Substitutions in a nanobody directed at bacterial thiol peroxidase

Target, thiol peroxidase: MTVTFQNNPVSISGSFPKVGDRLPSFTLCGADLNDLSNEDFKGKKIVMSIFPSIDTPVCSKSVKVLQNALMTRNDTVLLCVSADLPFAMSRFCTEHAVANVTNASFFREPAFTERFGVNLNEGALRGLAARAVIVADEFGVITHSELVNEITNEPDYDRILMSL

Starting nanobody (VHH): QVQLVESGGGLVQAGDSLRLSCAASGLTSSSSLMGWFRQAPGREREFVASIRGDGKKTYGTDSVKGRFAISRDNAKNTMYLQMNSLKPEDTAVYYCAAGVRSGRQSGTLYWGQGTQVTVSS

Computed backbone of the complex, before any changes:
């Protein structure tokens, strides 16, 4: 399976989850360096925003847009997932006044990208995650499944919000 | 081809009610997610409410919660937005949108042309 980076093909591995599936099991590193798993979000809707790195302009913009759209929703968690160390993700949030997100890193769980079908196999971005958004309802059932074909493009924010 | 046609907009006074309709064609109702967005002059388009294809699950943004109700009639392939207790800040062009799945992945949204709602104080 292939996505693109600046219109150049990049091989991607794993099986990307689909609408109607249950959100796959995950273990990720939270901001306090403790593990986060599906059980930490039981009963909440989840907007899982997966991206190559918080330090790129598209990633930083998408986090801000989604945080602002979701900031008054107490039934929904914005879970931001990347290879970045939790320290870097926390610094980004402080510097950009981003307060209402849950940062999660796969730096010590590299199998995450294969399990979620977002593993970039080749090129300069290999080992990072592709850009994707998965929305799961309060029962863990996926209602939005978006693998962004061109990594530098933004996800479809309107479609994400409709899926909540 | 998917086509969405809104109707029911108009000029009303604050506190009034209005019902918007969105007639859809080219949709498979059980596989579509439908919703309403609105755009006030000089502002970005914002989400209002959505409804799943089976009509059982709905969601609405906080600013309209308790005042607006979304519904659909799959036999008529029509979605509705019942707007009660209207406020001047509800003044906007209201757009119908539909998400049609491509296989099991989320697809792009289709949009109607919009219907104007104006609420005077």
């Amino acid at each position: 399976m292939t996505v693109t980076f600046q219109n150049n093909p990049v091989s991607i591995s794993g099986s990307f989850p689909k609408v109607g599936d249950r959100l796959p099991s995950f273990t990720l590193c939270g901001a306090d360096l403790n593990d986060l798993s599906n059980e930490d979000f039981k009963g909440k809707k989840i907007v899982m925003s997966i991206f190559p790195s918080i330090d790129t302009p598209v990633c930083s913009k998408s986090v801000k847009v989604l945080q602002n759209a979701l900031m008054t929703r107490n039934d929904t968690v914005l879970l931001c997932v990347s290879a970045d160390l939790p320290f870097a993700m926390s610094r980004f949030c402080t510097e950009h006044a981003v307060a209402n997100v849950t940062n999660a890193s796969f730096f010590r769980e590299p199998a995450f990208t294969e399990r979620f079908g977002v593993n970039l196999n080749e090129g300069a971005l290999r080992g990072l995650a592709a850009r994707a958004v998965i929305v799961a309802d309060e029962f863990g059932v996926i209602t939005h499944s978006e693998l962004v074909n061109e990594i530098t493009n933004e996800p479809d924010y309107d479609r994400i919000l409709m899926s909540l | 081809q998917v086509q969405l046609v809104e109707s029911g907009g108009g000029l009303v006074q604050a506190g009034d009610s209005l019902r918007l309709s969105c007639a859809a064609s080219g949709l498979t109702s059980s596989s579509s997610l439908m919703g309403w967005f609105r755009q006030a002059p000089g502002r970005e388009r914002e989400f209002v409410a959505s409804i799943r294809g089976d009509g059982k699950k709905t969601y609405g943004t906080d600013s309209v919660k308790g005042r607006f109700a979304i519904s659909r009639d799959n036999a008529k392939n029509t979605m509705y937005l019942q707007m009660n207790s209207l406020k001047p800040e509800d003044t906007a062009v209201y757009y119908c949108a539909a998400g049609v799945r491509s296989g099991r992945q989320s697809g792009t949204l289709y949009w109607g042309q919009g219907t104007q709602v104006t609420v005077s104080s």

Every structure and binding effect described here was computed, not measured. Residues are numbered sequentially along each chain, without an antibody numbering scheme.

The starting site centred on a target helix bearing D158, R159, L161, M162 and S163. Binder residues L33, F37, F47, S50, A97 and L109 surrounded target M162, while binder R45 formed a salt bridge with target D158. The binder's CDR3 loop reached the target strand at H144 and S145.

1. The predicted interaction between the target and the K56->R variant benefited greatly. In CDR2, lysine had made no lasting contact, whereas arginine formed a salt bridge with target E138, perhaps helped by its longer reach and broader charged group. Nearby, binder R52 paired with target D137 and binder T58 engaged target L164, while binder K57 and Y59 lost contacts with target E138 and R73, respectively. This variant became the working design.

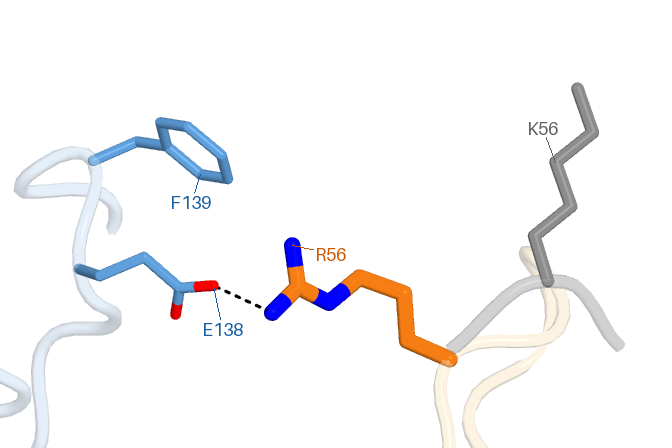
K56->R beside target E138 and F139, with the old side chain gray, the new one orange and target residues blue. Here and below, any dashes link polar atoms that lie close in one sampled model; a bond that most other predictions lack is treated as absent in the text.

2. S106->A gave what was predicted to be a poorer binder than the working design. This CDR3 serine had packed against target H144 and R159 and hydrogen-bonded to the backbone of target S145 through both its own backbone and its hydroxyl. Alanine kept none of these contacts, suggesting that the hydroxyl held the loop against the strand. Links from binder R52 to target D137 and binder G107 to target R159 also disappeared. Serine was retained.

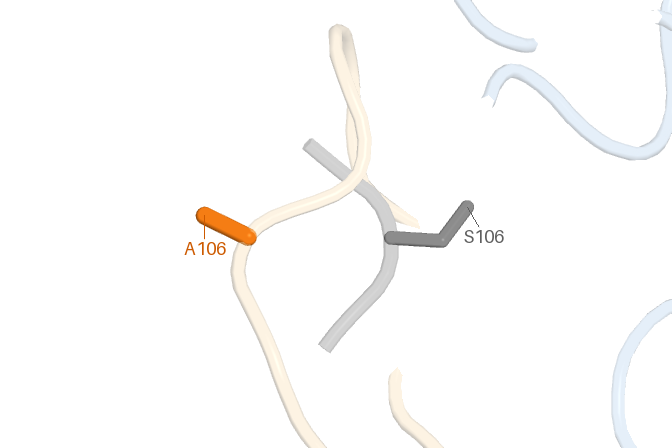
S106->A, with no target residue near enough to be drawn.

3. G99->F greatly weakened predicted binding to the target. The CDR3 glycine had only grazed target R159, and with phenylalanine the binder could not be placed reliably. The ring may have lacked room, or the loop may have needed glycine's flexibility. The substitution was discarded.

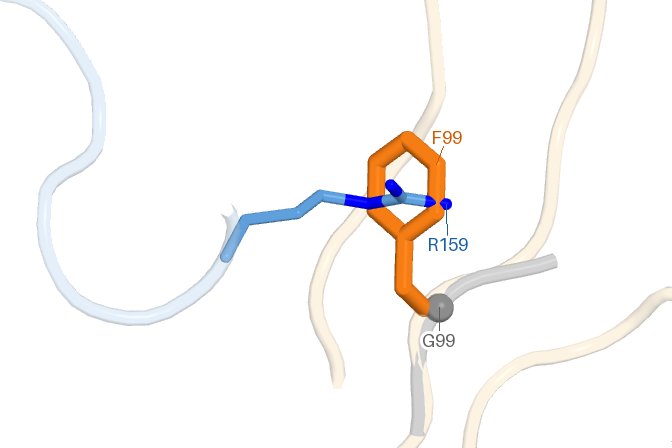
G99->F with target R159.

4. Introduced together, L33->I, S102->F and L109->V gave a computed affinity that was severely compromised. Binder L33 in CDR1 had rested against target M162 and S163. In CDR3, S102 had brushed target V19, and L109 had packed against target D158, R159 and M162. No dependable complex emerged. Replacing leucines with side chains that branch nearer the backbone may have spoiled the fit around the helix, but no single substitution could be blamed, and none was kept.

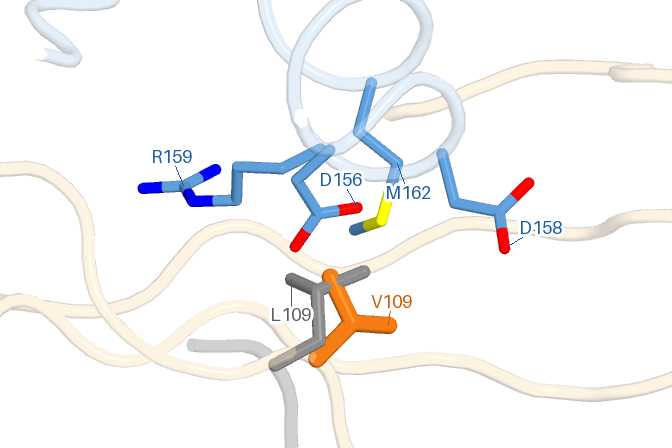
L109->V with target D156, D158, R159 and M162.

5. Carrying R52->F, the binder formed a modelled interaction far weaker than that of the working design. The CDR2 arginine had made a salt bridge with target D137, which an uncharged ring cannot do. The variant's position on the target was uncertain, however, so the contacts could not establish whether this loss was the cause. The working design stayed as it was.

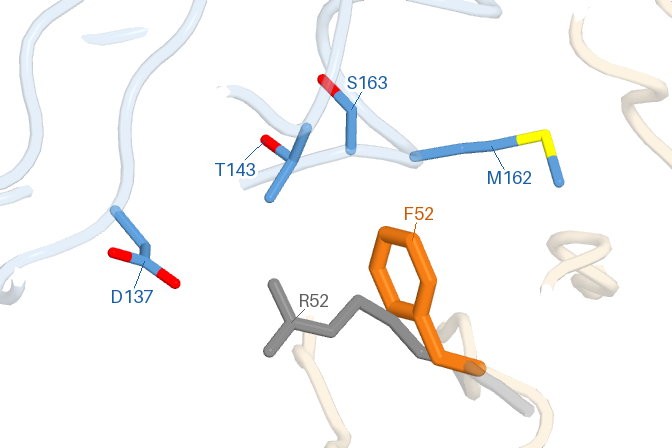
R52->F with target D137, T143, M162 and S163.

6. With R104->F and L109->I in the binder, predicted binding held about steady. In CDR3, R104 had hydrogen-bonded to target S15, F16 and S145. Phenylalanine gave up these bonds but still packed against target K18 and gained a backbone hydrogen bond with target V19. Binder I109 preserved leucine's contacts with the helix. New contacts from binder T58, R101 and Q105 to target K45, V19 and F16, respectively, may have offset the losses. Neither substitution was adopted.

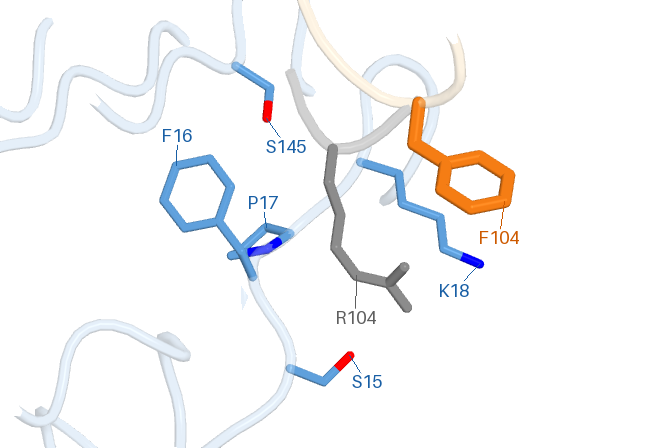
R104->F with target S15, F16, P17, K18 and S145.

7. The computed interaction between the target and the variant with R101->Y and G107->S benefited. In CDR3, R101 had lacked a stable partner, whereas tyrosine packed against target V19. Binder S107 kept glycine's backbone hydrogen bond to target R159. Binder R104 gained a hydrogen bond to the backbone of target V19, and binder R52 lost its salt bridge with target D137. Covering the hydrophobic valine was a plausible source of the gain, although the substitutions were not tested separately. Both entered the working design.

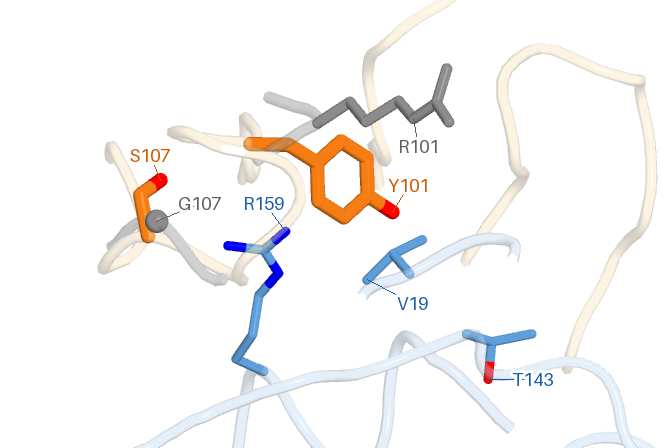
R101->Y and G107->S with target V19, T143 and R159.

8. R104->P gave a binder predicted to be on par with the working design. Arginine had hydrogen-bonded to target V19 and formed a salt bridge with target D21, but lay near the like charge of target K18. Proline packed against target M1, F16 and K18 and made a backbone hydrogen bond with target L147. Binder Y101 gained contacts, while binder S106 lost its hold on target H144. The exchanges apparently balanced, and arginine was retained.

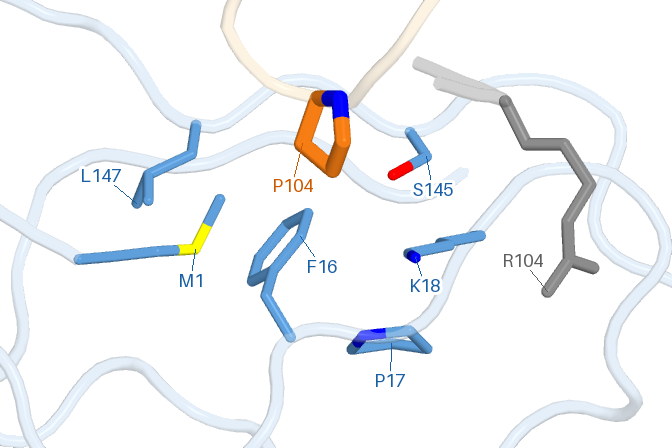
R104->P with target M1, F16, P17, K18, S145 and L147.

9. T108->E left predicted binding essentially unchanged. The CDR3 threonine had only skimmed target D156 and R159, and glutamate stayed at the fringe of D156. The new charge was probably too peripheral to matter, and it was not carried forward.

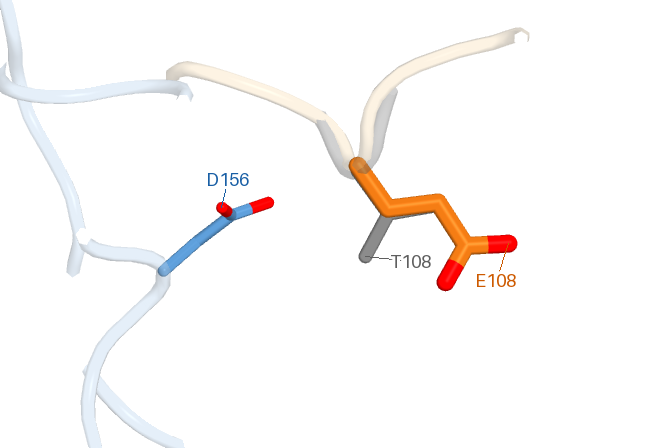
T108->E with target D156.

10. Introduced into the binder, R52->F, T58->N and Q105->R gave an improved computed affinity. In CDR2, F52 packed against target T143 and S163, where arginine had by then made only glancing contact with T143. Binder N58 still packed against target L164, but traded threonine's hydrogen bond there for bonds to target R73 and the backbone of target L161 and M162, a role suited to an amide. In CDR3, R105 lay against target M1 and F16, which glutamine had scarcely reached. All three were kept, with the credit undivided. The contrast with step 5 suggested that the effect of F52 depended on the surrounding sequence.

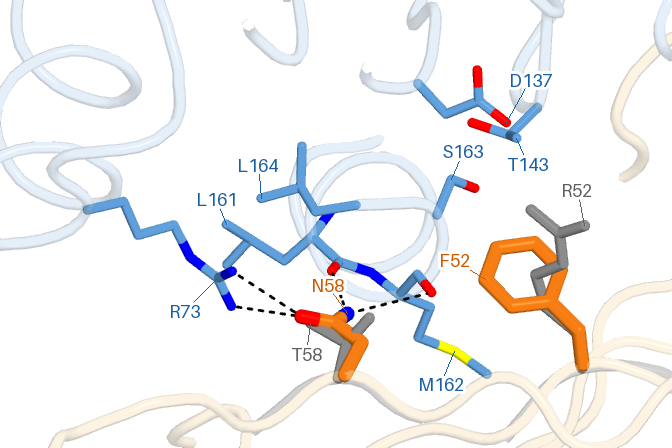
T58->N and R52->F with target R73, D137, T143 and L161 to L164.

11. Carrying L33->I and S106->Y, the binder formed a predicted interaction much weaker than that of the working design. Binder I33 still touched target M162 but lost S163. Binder Y106 packed against target H144, E146 and R159 without serine's hydrogen bonds to the strand, and binder R104 lost its side-chain bonds to target V19 and D21. The result agreed with step 2 in suggesting a need for a small hydroxyl at position 106, although isoleucine may also have contributed. Both were discarded.

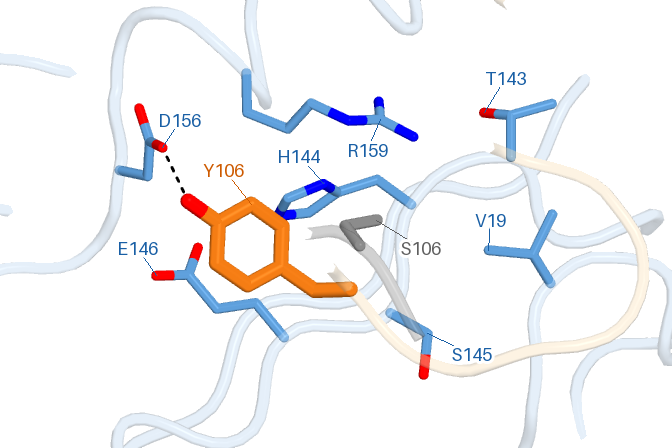
S106->Y with target residues including H144, S145, E146 and R159.

12. With G103->S in the binder, modelled binding remained about steady. Both residues made only marginal contact with target K18, so this CDR3 position seemed to offer the hydroxyl no partner. Glycine stayed.

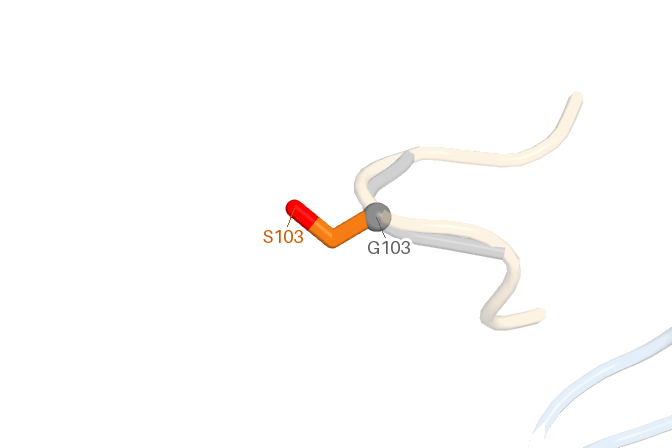
G103->S, with no target residue close enough to appear.

13. The predicted interaction between the target and the G35->I variant suffered badly. The CDR1 glycine had sat at the edge of target M162, and the variant yielded no trustworthy bound structure. Isoleucine may have filled space that the methionine needed. It was rejected.

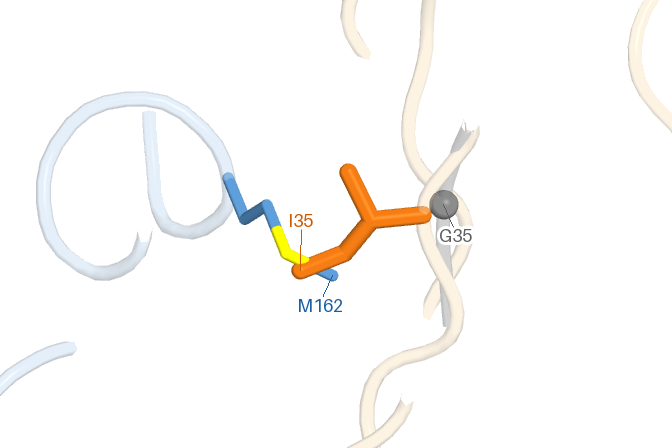
G35->I with target M162.

14. L33->Y, S50->M and L109->F gave what was expected to be a far poorer binder than the working design. All three original residues had packed against target M162, and S50 in CDR2 had also hydrogen-bonded to its backbone. The larger side chains may have crowded this pocket, but the variant could not be positioned with confidence and their effects could not be separated. None was kept.

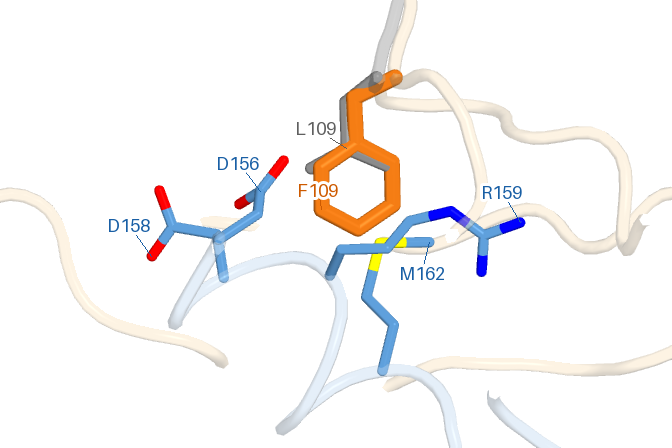
L109->F with target D156, D158, R159 and M162.

15. R56->F and R104->K together greatly weakened computed binding. Binder R56 had by then paired with target D137, while binder R104 had engaged target K18, V19 and D21. No reliable arrangement was found for the variant. Because position 104 had earlier tolerated phenylalanine and proline, F56 was the likelier cause, although it was never tested alone. Both arginines were retained.

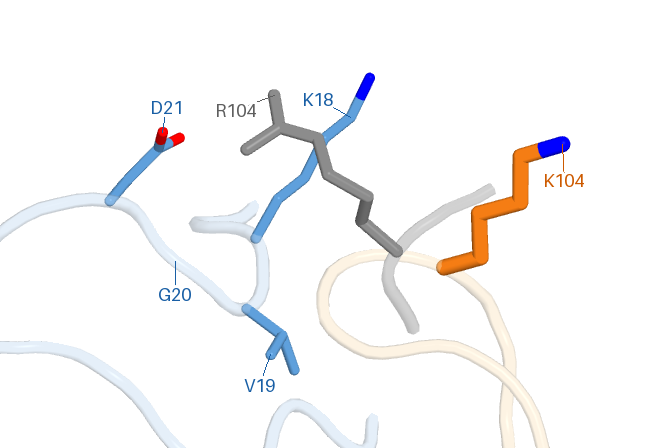
R104->K with target K18, V19, G20 and D21.

The best design was that of step 10, which carried K56->R, R101->Y, G107->S, R52->F, T58->N and Q105->R and was predicted to bind far better than the starting nanobody.

Final sequence: QVQLVESGGGLVQAGDSLRLSCAASGLTSSSSLMGWFRQAPGREREFVASIFGDGRKNYGTDSVKGRFAISRDNAKNTMYLQMNSLKPEDTAVYYCAAGVYSGRRSSTLYWGQGTQVTVSS

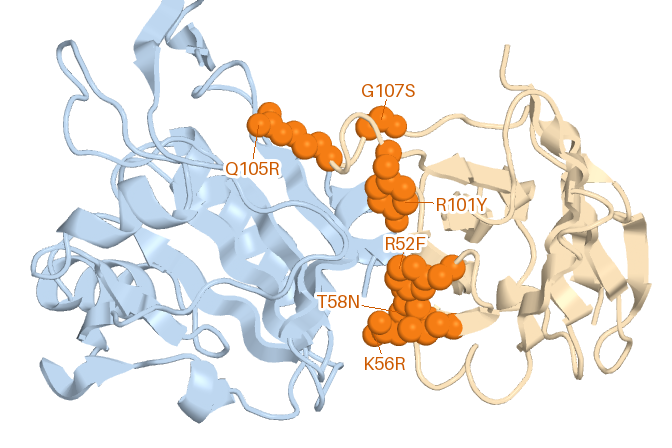
The final complex, with the target pale blue, the binder pale orange and side chains that differ from the start as orange spheres.

The predictions favored a hydrophobic but uncrowded pocket for target M162, built from binder L33, F37, F47, A97 and L109, with G35 leaving room and S50 and N58 bonding to the target backbone. They also favored serine at binder position 106 against the target strand, and arginines at 45 and 56 opposite target acids. Aromatic residues at binder positions 52 and 101 and arginine at 105 added packing, although each was favored only in combination. Binder positions 103, 104 and 108 tolerated some change. The substitutions to avoid were those that put bulk at binder G35 or G99, replaced S106, or reshaped several pocket residues at once.